Minibinder design against a DUF4232 domain-containing protein from Intrasporangiaceae

Target sequence: MPFLRASTATVEGAAGSRYLTIRLTNGSSSSCHMVGYPGVSIVARDRRSQVGAAANRDTSARPVGVTLPPHGSTTFVLRVTQALNYPATTCQPVDAYGYRIYPPGSRTALLLADPDLTGCAKPAVRLMVVRPVGIPAL

Starting binder, 63 residues: NHYSDAELDAMFQRIQVELPKMSKAEAIRALQRLIRIYEAQIGPDGDGNIETLKALLDLAKAR

In silico complex, binder last:
Amino acid sequence: MPFLRASTATVEGAAGSRYLTIRLTNGSSSSCHMVGYPGVSIVARDRRSQVGAAANRDTSARPVGVTLPPHGSTTFVLRVTQALNYPATTCQPVDAYGYRIYPPGSRTALLLADPDLTGCAKPAVRLMVVRPVGIPAL
Amino acid sequence: NHYSDAELDAMFQRIQVELPKMSKAEAIRALQRLIRIYEAQIGPDGDGNIETLKALLDLAKAR
């Protein structure tokens, strides 16, 4: 998926987590198709090193196919639990730059900044759950 | 075989377009084949493609 861009559309807080609606925009002159789960991980301030585990997938939502015309967009929801809900010895908190996002079916990652993000270096702590693209927001 | 990232992306894009046109049996075989390719070459974390393919396989089996 060349020429996709990621941006944050909305952020809602609830019960010790933030729910981000993230928009993927087709910046190319051709339509593109996608279905399924983005791959989402946290990156350190170097914008490269993965911090902890990638997001779990919310399998309660069934994937649907979406077609993005040129300049069209779709969204997905990412739930991010606050790292400081965990003891420091459990989490090993790390300052983060933001998210590395692999659109469904792509091995080309996008980078999305989140200045409010703290990650957990311990991979046993899984902070994030991701929903498929094209599923309406809650 | 070892596929480039571009080749894997092309395979995934092609299957997304072709799945609705396949019979149930064809879809299951195609998805199982692509899952094996990804599992042999790509780890379970990062881009999420193995998990997406498994979800699509479940949907194909439920047709």
């Amino acid at each position: 998926m060349p020429f996709l861009r990621a941006s944050t559309a909305t952020v809602e807080g609830a019960a010790g987590s933030r729910y981000l609606t993230i928009r993927l925009t087709n910046g190319s002159s051709s339509s593109c198709h996608m279905v399924g789960y983005p791959g989402v991980s946290i990156v350190a301030r170097d914008r490269r090193s993965q911090v902890g585990a990638a997001a779990n997938r919310d399998t309660s939502a069934r994937p649907v196919g979406v077609t993005l015309p040129p300049h069209g967009s779709t969204t997905f929801v990412l739930r991010v639990t606050q790292a400081l809900n965990y003891p420091a010895t459990t989490c090993q908190p790390v300052d983060a730059y933001g998210y590395r996002i692999y659109p469904p079916g792509s091995r080309t990652a996008l980078l999305l900044a989140d200045p409010d993000l703290t990650g957990c270096a311990k991979p046993a702590v899984r902070l994030m759950v991701v929903r498929p693209v094209g599923i309406p927001a809650l | 075989n070892h596929y480039s990232d571009a080749e894997l992306d092309a395979m995934f894009q092609r299957i997304q377009v072709e799945l609705p046109k396949m019979s149930k049996a064809e879809a299951i075989r195609a998805l199982q084949r692509l899952i094996r390719i990804y599992e042999a070459q790509i780890g379970p974390d990062g881009d999420g493609n193995i998990e997406t393919l498994k979800a699509l396989l479940d949907l194909a089996k439920a047709r």

The site on the target combines strands and loops. The strands supply His33 to Val35, Gly39 to Ser41, Arg100, Tyr102 and Val130. The loops supply Met1, Gly36 to Pro38, Gln50, Ala54 to Arg57, Arg62, Pro63 and Pro104 to Arg107.

All structures and binding outcomes here are computed, not measured. Each step makes substitutions in the binder and compares the variant with the running best. At first that is the starting binder, which has no reliably predicted position on the target.

Step 1. Bottom line on Q16M, G46L and D47F: poorer predicted binding. Binder Gln16 is in helix 1, and Gly46 and Asp47 are in the loop before helix 3. All three become hydrophobic, and the loop gives up a flexible glycine and a negative charge. Neither design docks convincingly, so no contact explains the decline.

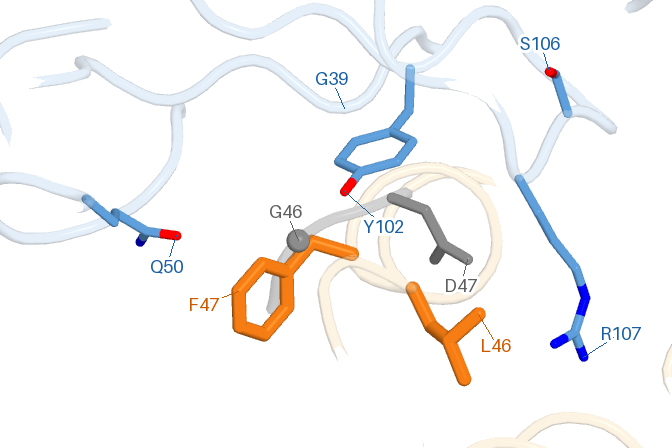
D47F and G46L with target Gln50, Tyr102 and Arg107, showing old side chains in gray, new ones in orange and target residues in blue. Only one of the repeated predictions is pictured each time, with dashes for its possible hydrogen bonds; the description keeps to bonds found in a majority of the models.

Step 2. Predicted binding with Q13A and D47E worsens. Alanine removes a polar side chain from helix 1, while glutamate keeps the loop's charge and extends it by one carbon. The binder's placement stays uncertain, and the cost cannot be assigned to either change.

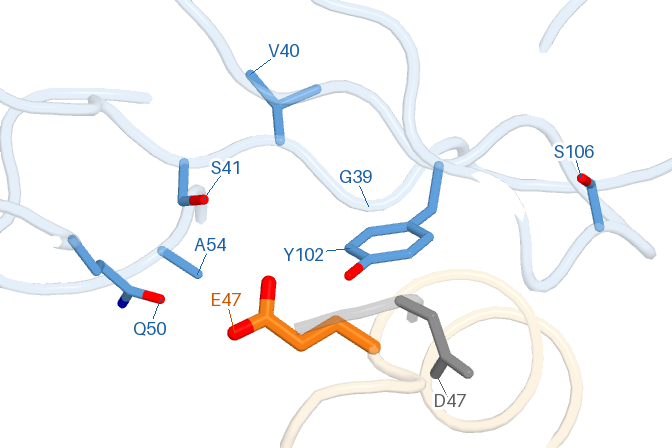
D47E with target Ser41, Gln50, Tyr102 and Ser106.

Step 3. D47N and L56I are predicted to make the binder less potent at binding the target than the running best. Asparagine keeps the shape of aspartate without its charge. Isoleucine puts a beta-branched side chain in helix 3, which helices generally accommodate less well than leucine. There is still no dependable model of the interface to interpret.

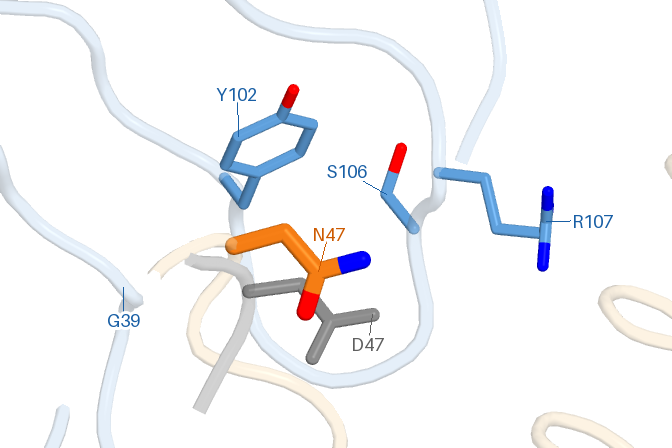
D47N with target Gly39, Tyr102, Ser106 and Arg107.

Step 4. For the F12E, D45E and D47P variant, the computed verdict is detrimental. An acid replaces an aromatic ring in helix 1, and the loop receives a longer acid and a rigid proline. The variant also fails to settle on the target, leaving the cause open.

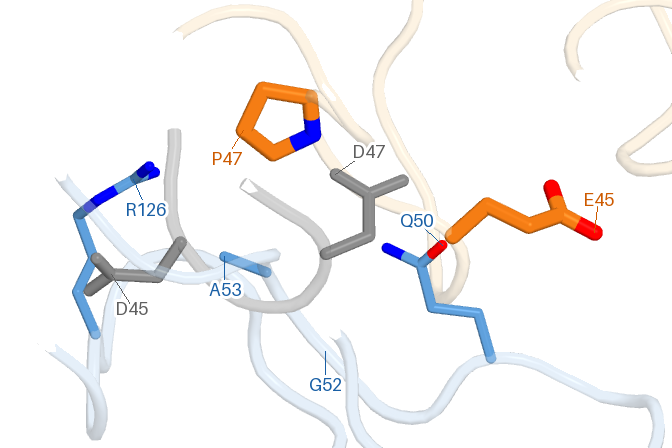
D47P and D45E with target Gln50, Ala53 and Arg126, the old binder laid onto the new pose.

Step 5. Given Q16V and D47N, the binder is predicted to bind the target about as well as before. D47N also appears in step 3, so the different outcome may reflect its partner, here a small hydrophobic residue in helix 1. That inference is weak, since neither variant has a trustworthy pose. The starting binder remains the running best.

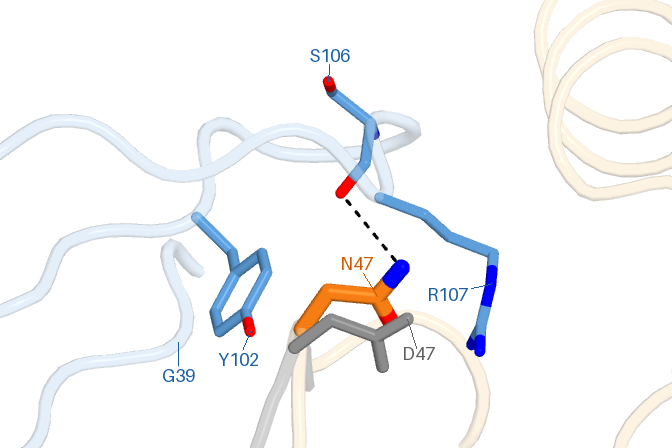
D47N alongside target Gly39, Tyr102, Ser106 and Arg107.

Step 6. Following N49R and L59K, the binder is expected to bind the target less tightly. Both substitutions add positive charge to helix 3. That could be a poor match for a site with several arginines, but the docking is too uncertain to show any repulsion.

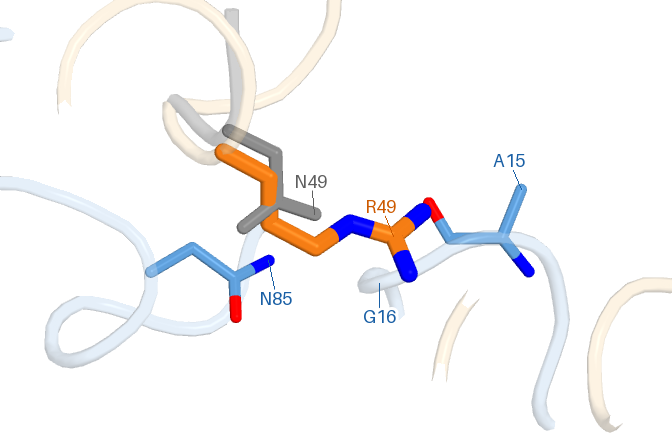
N49R with target Ala15, Gly16 and Asn85, the old binder laid onto the new pose.

Step 7. Bottom line on G48F and E51Q: weaker modelled binding. A bulky ring replaces a loop glycine, and helix 3 loses a negative charge. No well-defined complex emerges to account for the result.

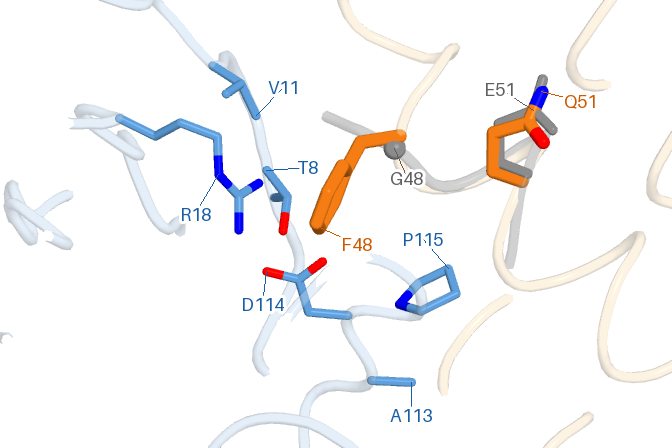
G48F and E51Q with target Val11, Arg18, Asp114 and Pro115, the old binder laid onto the new pose.

Step 8. Computed binding with D45N and G48A worsens. The loop loses an acid, and even alanine restricts the backbone more than glycine does. With the pose still unresolved, either could be responsible, and the starting binder is kept.

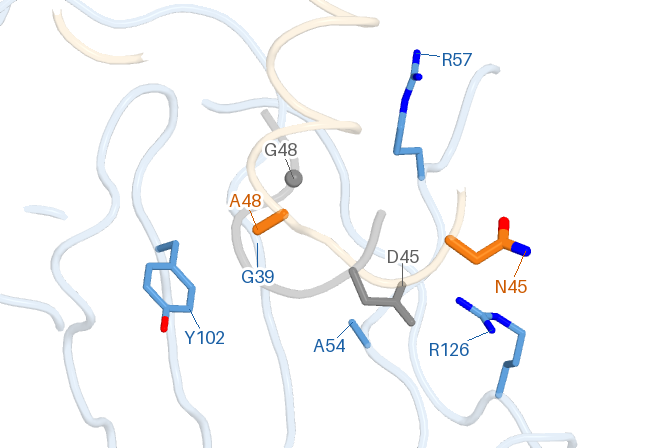
G48A and D45N with target Gly39, Arg57, Tyr102 and Arg126.

Step 9. G43K, E51G and L59M are predicted to make the binder far more potent at binding the target. It now takes up a well-defined position. In helix 3, binder Met59 lies against target Arg62 and Pro63, where its flexible, nonpolar chain may suit the arginine's carbon stem and the proline ring. Binder Gly51, in the same helix, only grazes target Arg57, and binder Lys43 in the loop makes no consistent contact. These contacts hardly explain so large a gain, and no substitution can be credited alone. All three are carried forward.

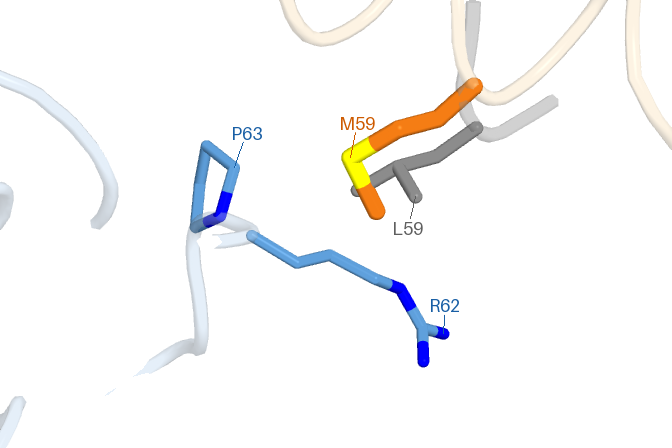
L59M with target Arg62 and Pro63.

Step 10. For the L8K and Q13F variant, the computed verdict is strongly detrimental. Both positions are in helix 1. In the running best, binder Gln13 hydrogen-bonds to the backbone of target His33, while binder Leu8 has no lasting contact. The variant no longer docks reliably. Phenylalanine cannot make that hydrogen bond, a plausible cause, though the new charge at position 8 may also contribute. Both changes are dropped.

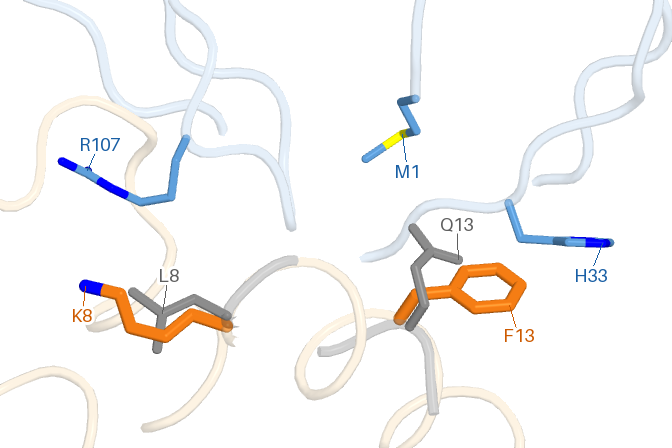
Q13F and L8K with target Met1, His33 and Arg107, the variant laid onto the earlier design's pose.

Step 11. Given I42A and G51M, the binder is predicted to bind the target better. Where glycine just brushed target Arg57, binder Met51 packs against target Tyr37, Asn56 and Arg57. It probably fills space that glycine left empty, and methionine also favors a helix more. In the loop, Ala42 gives up the contact that Ile42 made with target Arg107. Its neighbors engage instead: the backbone of binder Gln41 hydrogen-bonds to target Arg107, and binder Lys43 rests on target Tyr102, although this puts its positive charge near that arginine. The gain could come from either region, and the pair enters the running best.

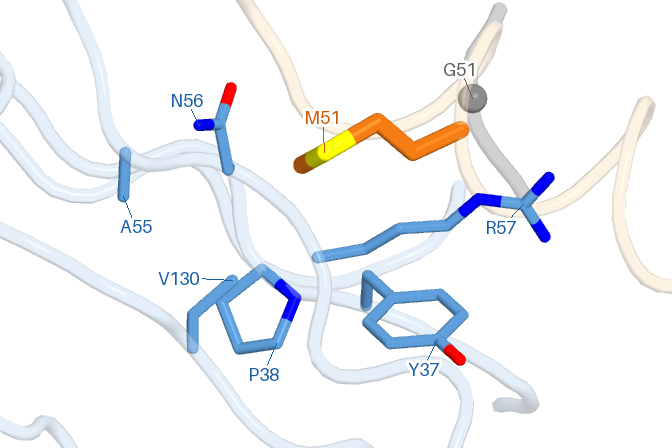
G51M with target Tyr37, Asn56 and Arg57.

Step 12. Following F12V, D45S and M59W, the binder is expected to bind the target much less tightly. Each substitution alters an existing contact. Binder Phe12 packs on target Val35 and Gly105, and binder Met59 on target Arg62. Binder Asp45, in the loop, forms a salt bridge with target Arg100 and a hydrogen bond to target Tyr102, packs against both, and hydrogen-bonds through its backbone to target Ser41 and Gln50. The variant has no dependable pose. Serine cannot form the salt bridge, valine may be too short and tryptophan too bulky, but their effects cannot be separated. None is kept.

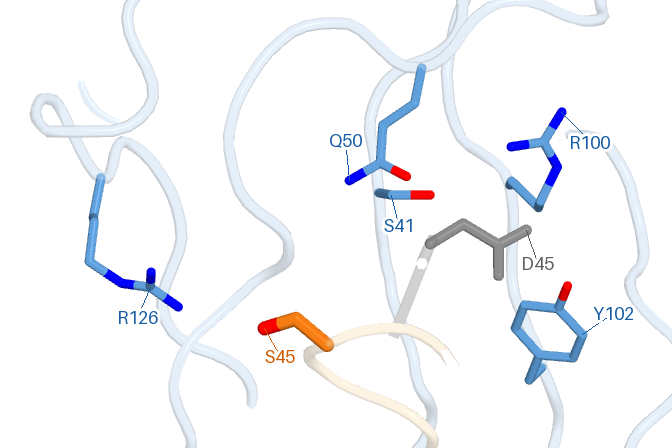
D45S with target Ser41, Gln50, Arg100 and Tyr102, the variant laid onto the earlier design's pose.

Step 13. Bottom line on Q13H, G48E and K54T: much poorer predicted binding. The binder again loses its defined placement. Binder Gly48 sits lightly against target Tyr37, Pro38 and Gly39, where a glutamate may not fit. Histidine may fail to reproduce the hydrogen bond from binder Gln13 to the target His33 backbone. Binder Lys54, in helix 3, has only a glancing contact with target Arg57, so its replacement seems a less likely cause. The running best is unchanged.

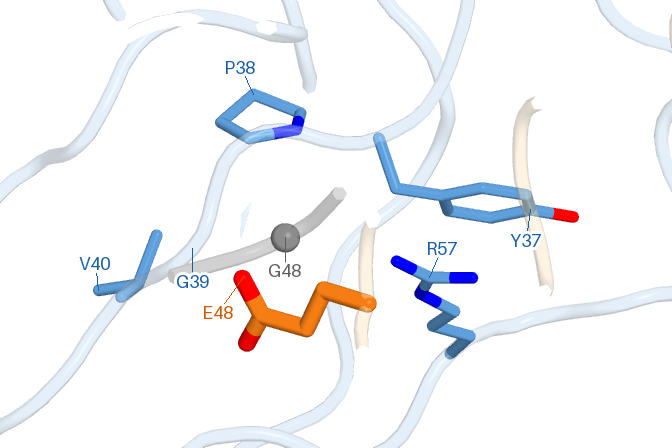
G48E with target Tyr37, Pro38, Gly39 and Arg57.

Step 14. Predicted binding with L34S and K54E improves. Binder position 34, in helix 2, makes no regular contact with the target as leucine or serine. Position 54 just reaches target Arg57 both before and after, so the contacts do not explain the gain. A reasonable inference is that a negative charge suits the arginine's surroundings better than a positive one, though L34S could act indirectly. Both are carried forward.

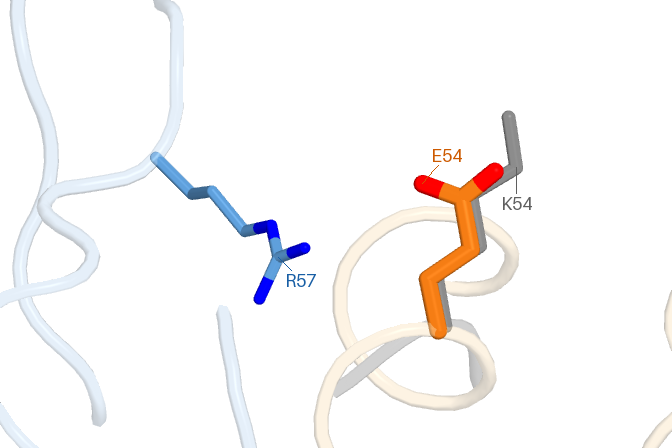
K54E with target Arg57.

Step 15. L8A and E54Q are predicted to make the binder far less potent at binding the target than the running best. By this stage binder Leu8 packs on target Arg107, and alanine scarcely reaches it. Nearby, binder Asp9 loses its contact with target Ser106 and its hydrogen bond to the target Arg107 backbone, and binder Phe12 comes off target Val35. Target Arg107 gains a salt bridge from binder Asp9 and a hydrogen bond from binder Gln41, which apparently do not compensate. Binder Gln54 keeps the faint contact with target Arg57 but lacks the charge. A shifted helix 1 and the lost acid may both matter, and neither change is retained.

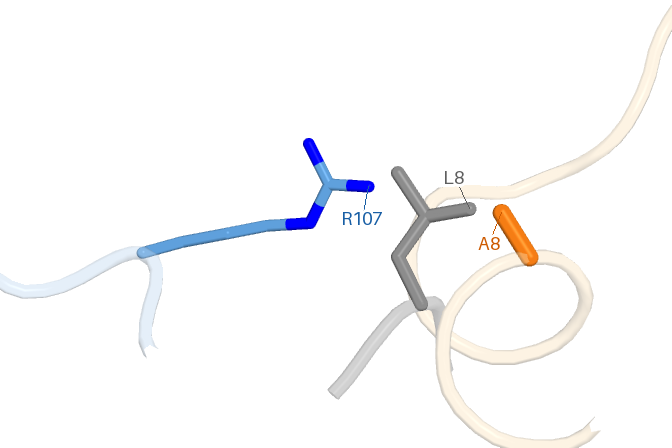
L8A with target Arg107.

Step 16. For the L8M and K43G variant, the computed verdict is strongly detrimental. Binder Met8 still packs on target Arg107, as leucine did. Binder Lys43 lay against target Tyr102 and Arg107, whereas glycine keeps only a trace of the arginine contact. Binder Asp45 also loses its salt bridge to target Arg100 and both its hydrogen bond and packing with target Tyr102. Some contacts appear: binder Gln16 hydrogen-bonds to the target Val35 backbone, binder Pro44 meets target Tyr102, and binder Asp45 packs on target Gln50. The pattern suggests that lysine helps hold the loop in place, outweighing any repulsion from the arginine, although L8M may share the cost. Both are discarded.

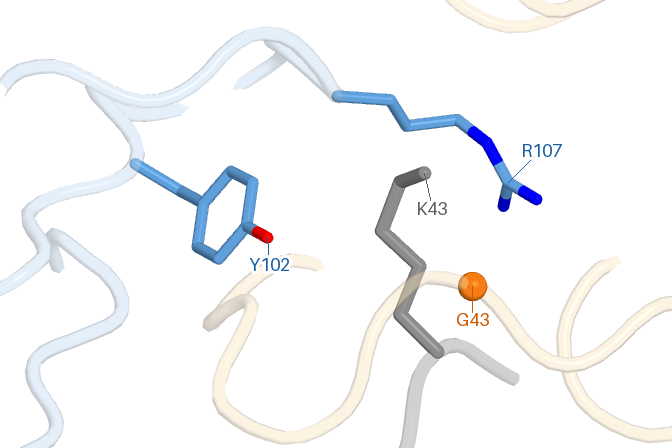
K43G with target Tyr102 and Arg107.

The best design overall comes from step 14. It carries L34S, I42A, G43K, E51M, K54E and L59M, has a confidently modelled interface, and is predicted to bind far better than the start.

Final binder: NHYSDAELDAMFQRIQVELPKMSKAEAIRALQRSIRIYEAQAKPDGDGNIMTLEALLDMAKAR

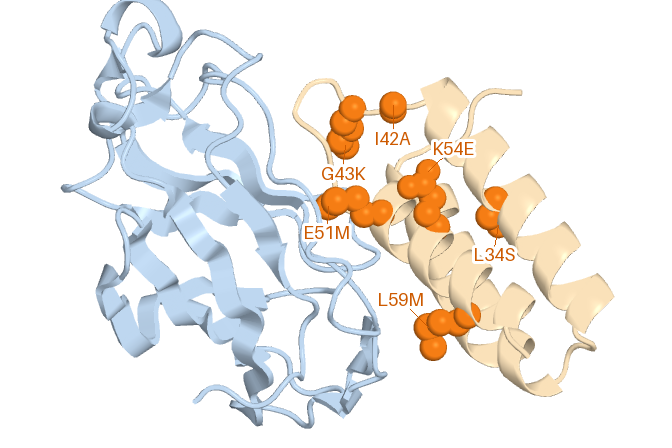
The whole final complex, with the target in pale blue, the binder in pale orange and side chains that differ from the start as orange spheres.

The predictions favor a binder that meets this arginine-rich site with acids and nonpolar packing in three regions. Because every variant combines substitutions, the preferences for single positions are inferences.

In helix 1, they favor leucine at position 8 against target Arg107 and an aromatic ring at 12 over target Val35 and Gly105. Binder Asp5 forms a salt bridge with target Arg107, Asp9 and Gln13 hydrogen-bond to the target backbone, and Gln16 packs on target Val35.

In the loop, they favor a long side chain such as lysine at 43 against target Tyr102, and aspartates at 45 and 47 to pair with target Arg100 and Arg107 respectively. Position 42 can be small, and 48 appears best left as glycine.

In helix 3, they favor methionine at 51 against target Tyr37, Asn56 and Arg57, and at 59 against target Arg62 and Pro63. Acids suit the area around target Arg57, with binder Asp58 forming a salt bridge and Glu54 nearby. Binder Asn49 and Thr52 add hydrogen bonds to the target backbone, and Ala55 rests on target Pro63.

The changes to avoid, on these predictions, are shortening the side chains at binder positions 8, 12 and 43, replacing Gln13, removing the charge at 45 or 54, and adding bulk at 48 or 59.